Mutations in a minibinder against a Variovorax protein

Our target is a polyhydroxyalkanoic acid system family protein from Variovorax.

Target sequence: MSEIHIERNHTLGIERAREVARGWLTKVESEYGMDCKYSEGWVSDTAKFSRPGADGTLRVTEDNFSLRMTLGFLMESYTRQIEEQITRNLDELLGDADKSG

Starting binder sequence: SGNPEIKRAFEATASIYARFRAYIRDGRREGLSPRQIVRRARREDRAIGAASEDNLLDLLAEILQ

Co-folded model of the target and the binder:
């Protein structure tokens, strides 16, 4: 199995970070057909996403996004490409969110 | 916008997983062991046959959790 771990600090606060994370999950659902579930928590929010060959978790706090994704053996050859795409998507969403704040 | 090659890889993988799940379902009805299921699937399906027996046994265990 291959693992992807991406972490980004932000200054959005929890309410805006939730909006960004939910938007990111909507794109992941529509573009890659992943099953996604968002759970709000006391310390942090957790977004889980999965499909055959890939599953992961995005942890959301007032100042941090932490994404961990595991790829099954059938997807291992795409690890770099997937990591680059997810990194770009997250950076774009954070860049757009920072324009208003 | 998504990467078309990544999207196609996810679609192909989903198809392989669906067929492997069918082998598991059918084999369990017949009373086959996990190893027997994997060996049958590898023999009958070219894409599944490209994967190692050990990787498929691990996947079978994950699916049955």
């Amino acid at each position: 199995m291959s693992e992807i771990h991406i972490e980004r600090n932000h200054t959005l606060g929890i309410e805006r970070a939730r909006e960004v994370a939910r938007g990111w999950l909507t794109k992941v659902e529509s573009e890659y057909g992943m099953d996604c579930k968002y759970s709000e928590g006391w310390v942090s929010d957790t977004a889980k996403f999965s499909r055959p060959g890939a599953d992961g978790t995005l942890r959301v706090t007032e100042d941090n996004f932490s994404l961990r994704m595991t790829l099954g053996f059938l997807m291992e050859s795409y690890t770099r490409q997937i990591e680059e795409q997810i990194t770009r998507n997250l950076d774009e969403l954070l860049g757009d969110a920072d324009k208003s704040g | 916008s998504g990467n078309p090659e990544i999207k196609r890889a996810f679609e192909a993988t989903a198809s392989i997983y669906a067929r492997f799940r069918a082998y598991i379902r059918d084999g369990r009805r017949e009373g086959l062991s996990p190893r027997q299921i994997v060996r049958r699937a590898r023999r009958e399906d070219r894409a599944i046959g490209a994967a190692s027996e050990d990787n498929l046994l691990d996947l079978l265990a994950e699916i049955l959790q």

Every structure and every effect on binding that we discuss is a computer prediction, not a measurement.

1. We begin with alanine in place of the binder's Ile6, and the predicted outcome is a loss of affinity. Ile6, on helix 1, rests against the target's Tyr32, Gln81, Ile82 and Gln85. The mutant cannot be placed reliably on the target, but a methyl group is probably too small to fill that space.

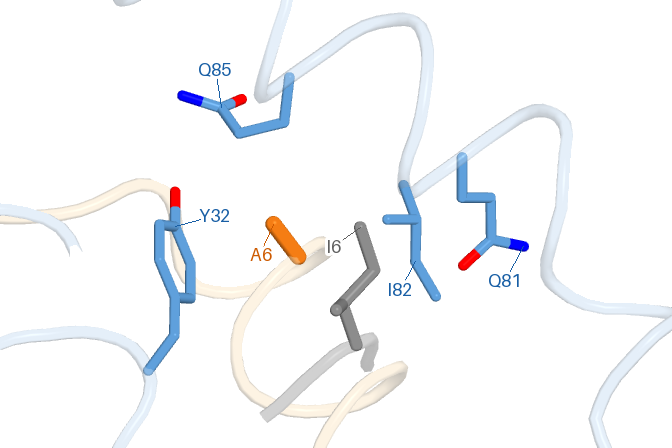
Alanine in place of Ile6, with target Tyr32, Gln81, Ile82 and Gln85; close-ups show old side chains in gray, new ones in orange and target residues in blue. Each close-up shows one of several predicted models, with close polar atoms joined by dashes; the text counts only contacts that most of the models share.

2. From the same parent sequence, we put leucine in place of Tyr17 and phenylalanine in place of Glu62. This is predicted to be the weaker binder. Tyr17 lies against the target's Pro52, Gly53 and Leu74, while Glu62, on helix 4, has no lasting contact. The mutant's position is uncertain, and either mutation could be responsible.

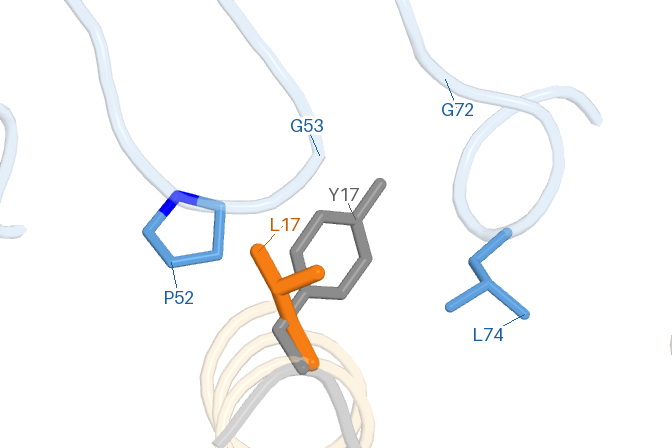
Leucine in place of Tyr17, overlaid on the parent's pose, with target Pro52, Gly53 and Leu74.

3. Taken together, tryptophan in place of Ala14 and tyrosine in place of Asn55 appear to disfavor modelled binding. Ala14 only grazes the target's Arg51, and Asn55, on helix 4, leans on its Phe73. Both replacements add bulk, but without a dependable complex we cannot tell whether crowding is the cause.

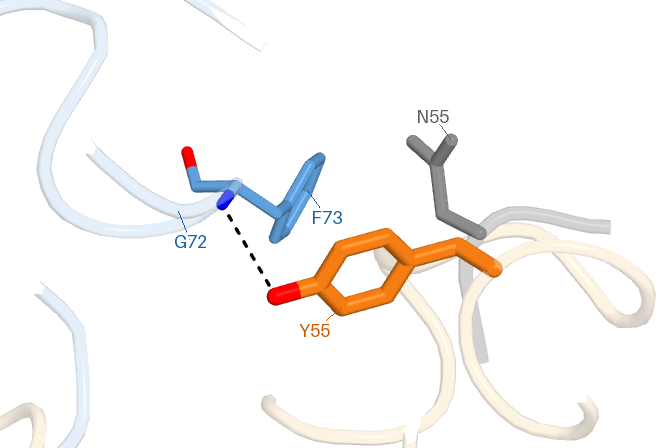
Tyrosine in place of Asn55, with target Gly72 and Phe73.

4. For tyrosine in place of Phe10, the prediction is lower affinity. Phe10 nestles among the target's Tyr32, Met34, Arg51, Ala54, Met75 and Ile82, with a backbone hydrogen bond to Arg51. The mutant has no reliable placement; one inference is that these largely nonpolar surroundings suit a hydroxyl poorly.

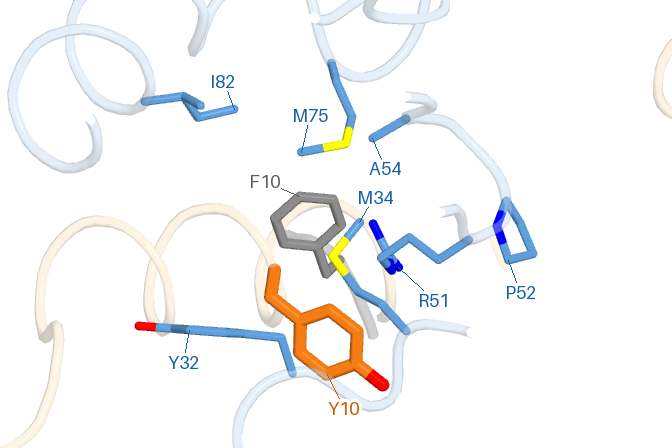
Tyrosine in place of Phe10, with target residues including Tyr32, Met34, Arg51 and Met75.

5. Now we combine tyrosine in place of Phe10 with leucine in place of Glu11, and the mutant is expected to bind more weakly than the parent sequence. Glu11 only brushes the target's Arg51, and the new arrangement is again uncertain. Leucine does not rescue the tyrosine, though its own effect is unknown.

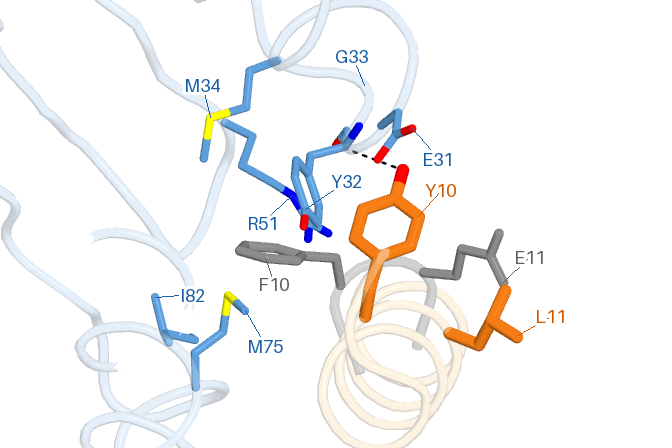
Tyrosine in place of Phe10 and leucine in place of Glu11, with target residues including Tyr32, Met34 and Arg51.

6. As a pair, phenylalanine in place of Ile6 and leucine in place of Ala14 seem to work against predicted binding. No trustworthy complex emerges. A rigid ring may fit badly between the target's Tyr32 and Ile82, or leucine may be a poor neighbor for its charged Arg51.

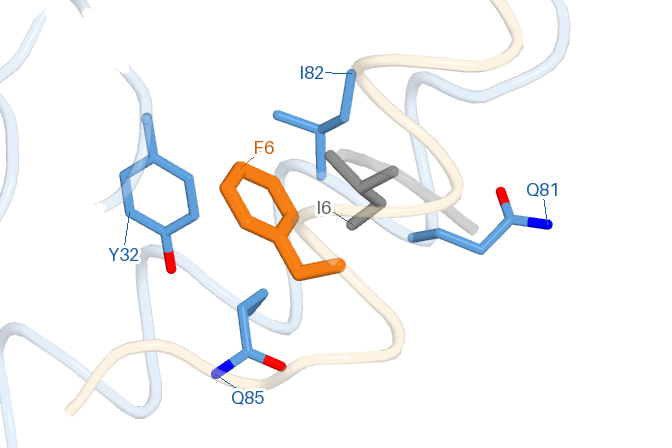
Phenylalanine in place of Ile6, with target Tyr32, Gln81, Ile82 and Gln85.

7. With aspartate in place of Ala14, we get a predicted gain of affinity. Where alanine scarcely reaches the target's Arg51, aspartate forms a salt bridge, and that pairing of opposite charges is the likely reason. The binder's Asn3 also gains a backbone hydrogen bond to target Tyr32, while Thr13 lets go of target Met75 and Leu56 of target Phe73. This mutant becomes the parent sequence.

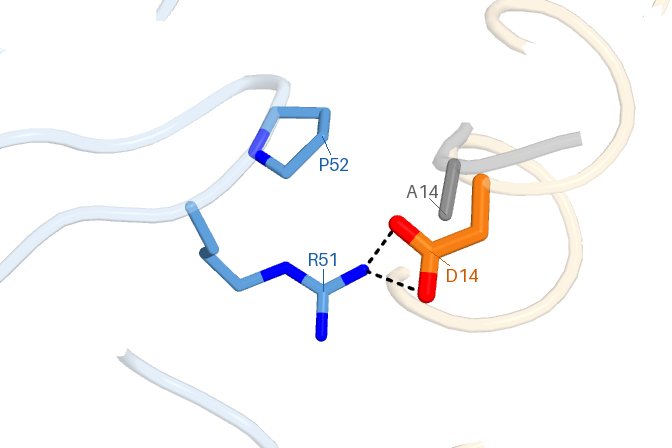
Aspartate in place of Ala14, with target Arg51 and Pro52.

8. Building on that parent sequence, histidine in place of Tyr17 gives the stronger binder in the model. Tyrosine touches the target's Pro52 and Leu74, whereas the smaller, more polar histidine ring keeps only Pro52. The contacts do not explain the gain. We carry His17 forward alongside Asp14.

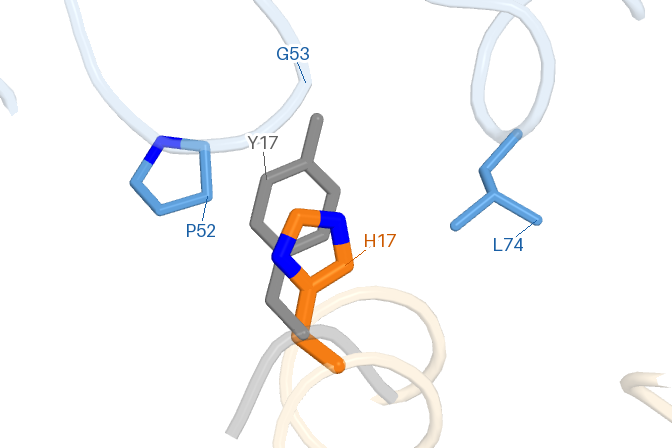
Histidine in place of Tyr17, with target Pro52, Gly53 and Leu74.

9. Together, phenylalanine in place of Glu5 and methionine in place of Ile16 appear to disfavor computed binding strongly. In the parent sequence, Glu5 just reaches the target's Tyr78 and Gln81, and Ile16 sits against its Leu74. The mutant has no dependable placement, so we cannot apportion the loss.

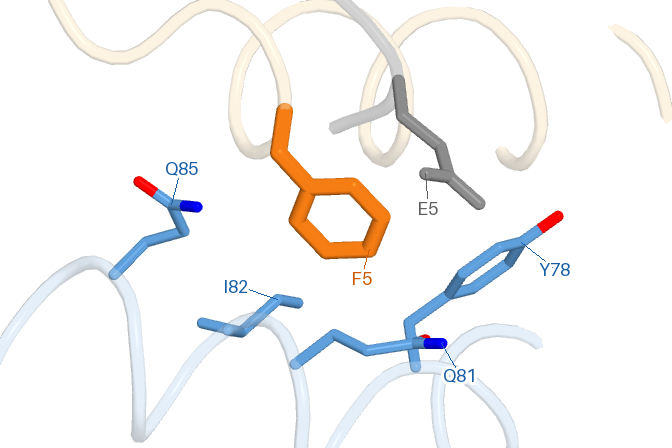
Phenylalanine in place of Glu5, with target Tyr78, Gln81, Ile82 and Gln85.

10. Next come valine in place of Ile6 and serine in place of Asp14. Predicted outcome: a large loss of affinity. Valine shortens the side chain that meets the target's Tyr32, Ile82 and Gln85, and serine removes the charge that pairs with its Arg51. Both could matter, although the mutant's position is too uncertain to say.

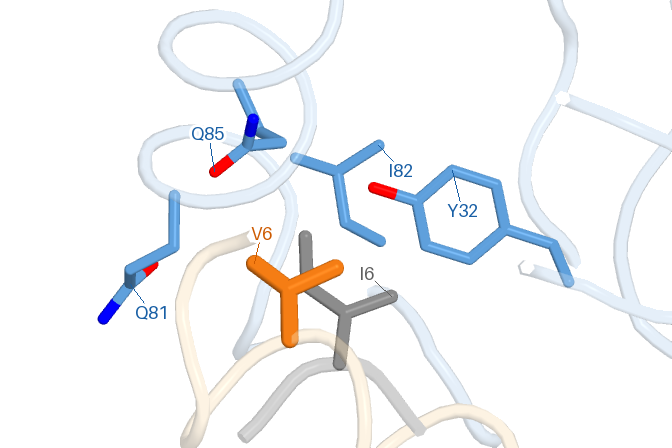
Valine in place of Ile6, with target Tyr32, Gln81, Ile82 and Gln85.

11. We give the parent sequence tryptophan in place of Phe10 and phenylalanine in place of Ile16, and it is predicted to bind more tightly. Trp10 keeps the backbone hydrogen bond to the target's Arg51 and the packing against Arg51, Ala54 and Met75, trading Tyr32 and Met34 for Gly53. Phe16 holds on to target Leu74 and also reaches Phe73. The binder's Glu5 and Ile6 now meet target Tyr78, Glu5 with a hydrogen bond, while Asn3 releases target Tyr32 and Gln85. The larger rings may cover this surface better, but neither earns the credit alone. Both enter the parent sequence.

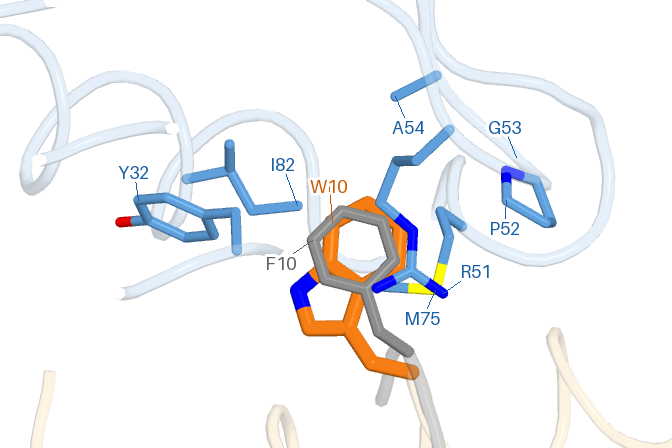
Tryptophan in place of Phe10, with target residues including Arg51, Gly53, Ala54 and Met75.

12. On its own, tryptophan in place of Thr13 appears highly unfavorable to predicted binding. It keeps threonine's contact with the target's Leu74, adds Pro52 and Gly53, and hydrogen-bonds to the Pro52 backbone. Yet Trp10 loses its bond to target Arg51, Glu5 loses its bond to target Tyr78, and Ile6 moves from Tyr78 to Ile82. The added bulk seems to displace helix 1.

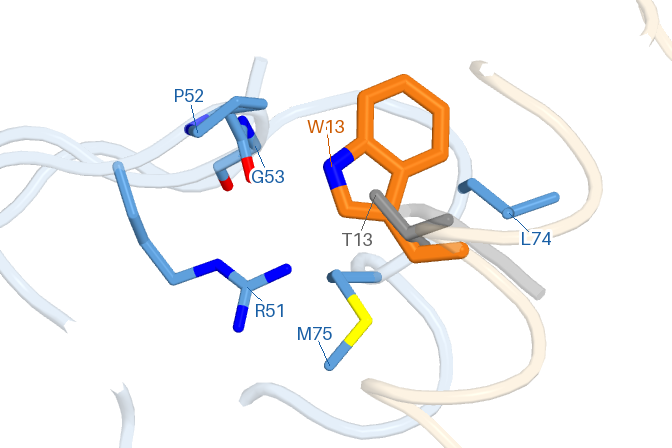
Tryptophan in place of Thr13, with target residues including Pro52, Gly53 and Leu74.

13. For glutamate in place of Ala9 and threonine in place of Leu59, we compute a steep drop in affinity. Glu9 still lies against the target's Met75 and Tyr78, but brings a charge to a largely nonpolar spot. Thr59, on helix 4, hardly reaches the target's Phe73, which leucine touches. Either could account for the drop.

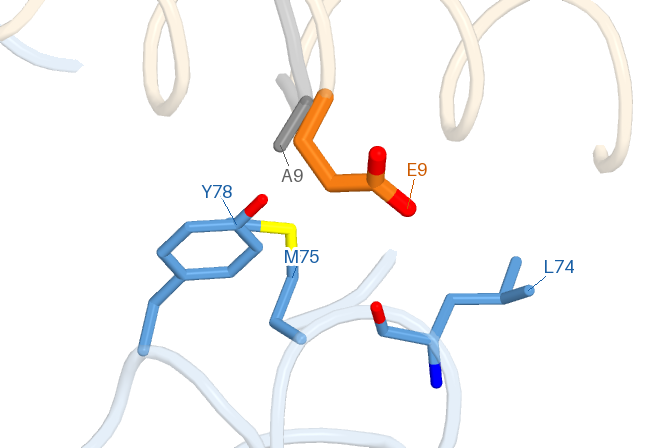
Glutamate in place of Ala9, with target Leu74, Met75 and Tyr78.

14. The mutant with alanine in place of Asp14 and valine in place of Phe16 is expected to bind far more weakly than the parent sequence. The salt bridge to the target's Arg51 disappears, and Val16 touches Leu74 but not Phe73. Glu5's hydrogen bond and Ile6's packing with target Tyr78 go too. New contacts, from Trp10 to target Met69 and Thr13 to target Met75, apparently cannot compensate.

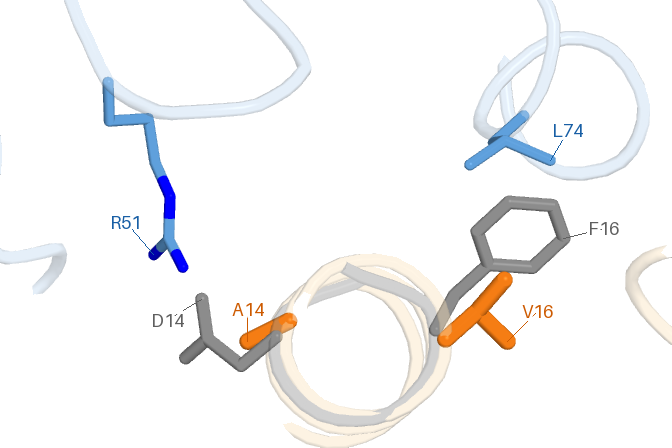
Alanine in place of Asp14 and valine in place of Phe16, with the parent overlaid on the mutant's pose, beside target Arg51 and Leu74.

15. Taken alone, tyrosine in place of Asn55 appears to hinder modelled binding severely. Like asparagine, it rests on the target's Phe73, and it adds a hydrogen bond to that residue's backbone; the binder's Ala50 arrives there too. But Phe16 and Leu59 lose Phe73, and Thr13 loses target Leu74. The ring probably crowds out their packing.

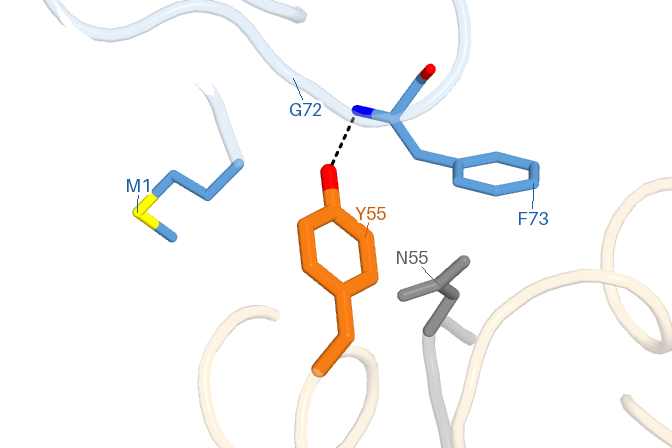
Tyrosine in place of Asn55, with target Met1, Gly72 and Phe73.

16. With tyrosine in place of Ile6, the forecast is a large loss of affinity. Tyrosine preserves the packing against the target's Tyr78 and Gln81 and adds hydrogen bonds to Gln81, including its backbone, while Glu5 loses its bond to target Tyr78. These changes hardly explain so large a loss, though an aromatic ring may simply fit poorly here.

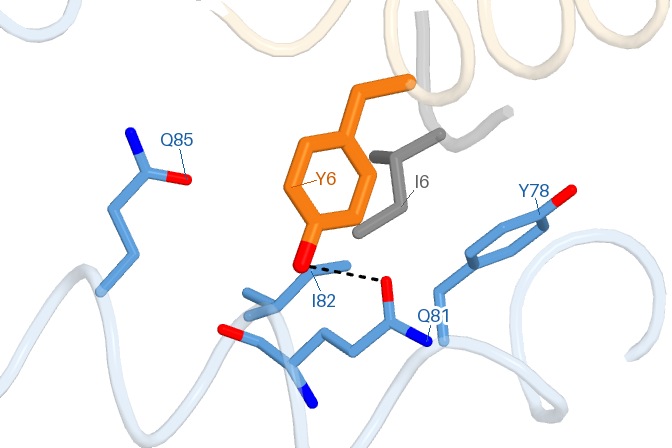
Tyrosine in place of Ile6, with target Tyr78, Gln81, Ile82 and Gln85.

17. Putting tyrosine in place of Trp10 in the parent sequence gives a weaker predicted binder. Tyrosine retains the target's Arg51, backbone hydrogen bond included, and Met75, but exchanges Gly53 and Ala54 for Tyr32. Glu5 loses its bond to target Tyr78, and Ile6 shifts from Tyr78 to Ile82. Tryptophan's broader ring seems to seat the helix better.

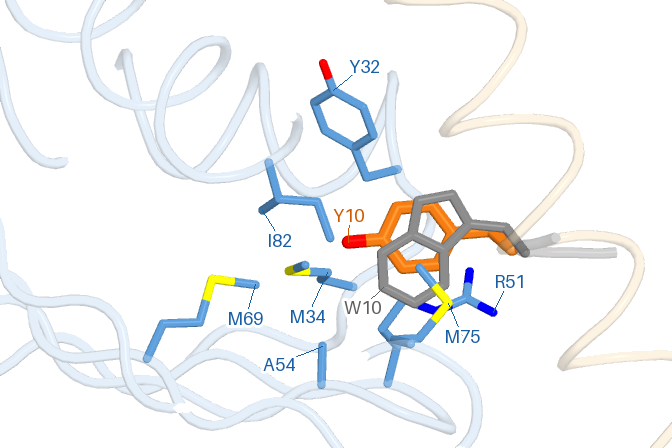
Tyrosine in place of Trp10, with target residues including Tyr32, Arg51, Ala54 and Met75.

Our best design is therefore mutant 11, carrying Trp10, Asp14, Phe16 and His17. Its interface is modelled with confidence, and it is predicted to bind far better than the starting design.

Final sequence: SGNPEIKRAWEATDSFHARFRAYIRDGRREGLSPRQIVRRARREDRAIGAASEDNLLDLLAEILQ

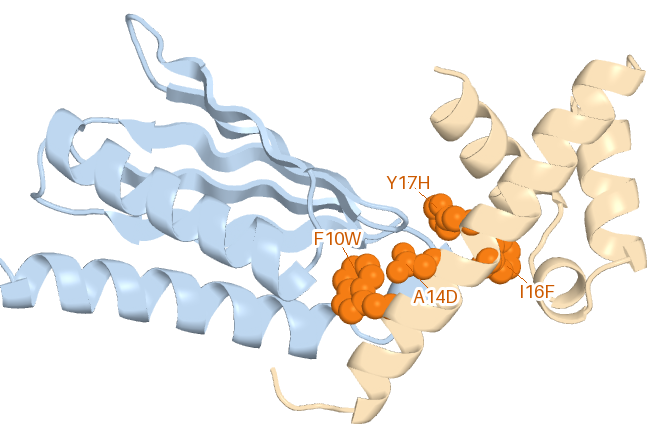
The final complex, with the target in pale blue, the binder in pale orange and side chains that differ from the start as orange spheres.

So what does this target want? The predictions favor a binder whose helix 1 presents a broad ring at position 10, against the target's Arg51, Gly53, Ala54 and Met75, and a negative charge at 14 to pair with Arg51. They prefer histidine to tyrosine at 17, by target Pro52. They support phenylalanine at 16, spanning target Phe73 and Leu74, although it is never tested alone.

Around these, the predictions favor keeping Glu5, Ile6 and a small Ala9 against target Tyr78, a compact Thr13 on Leu74, and Ala51, Asn55 and Leu59 around Phe73; the evidence for positions 5, 9 and 59 comes only from double mutants, and Ala51 is never varied. They disfavor tyrosine at 10, smaller or aromatic residues at 6, and bulky rings at 13 and 55, where a new hydrogen bond comes at the expense of neighboring contacts.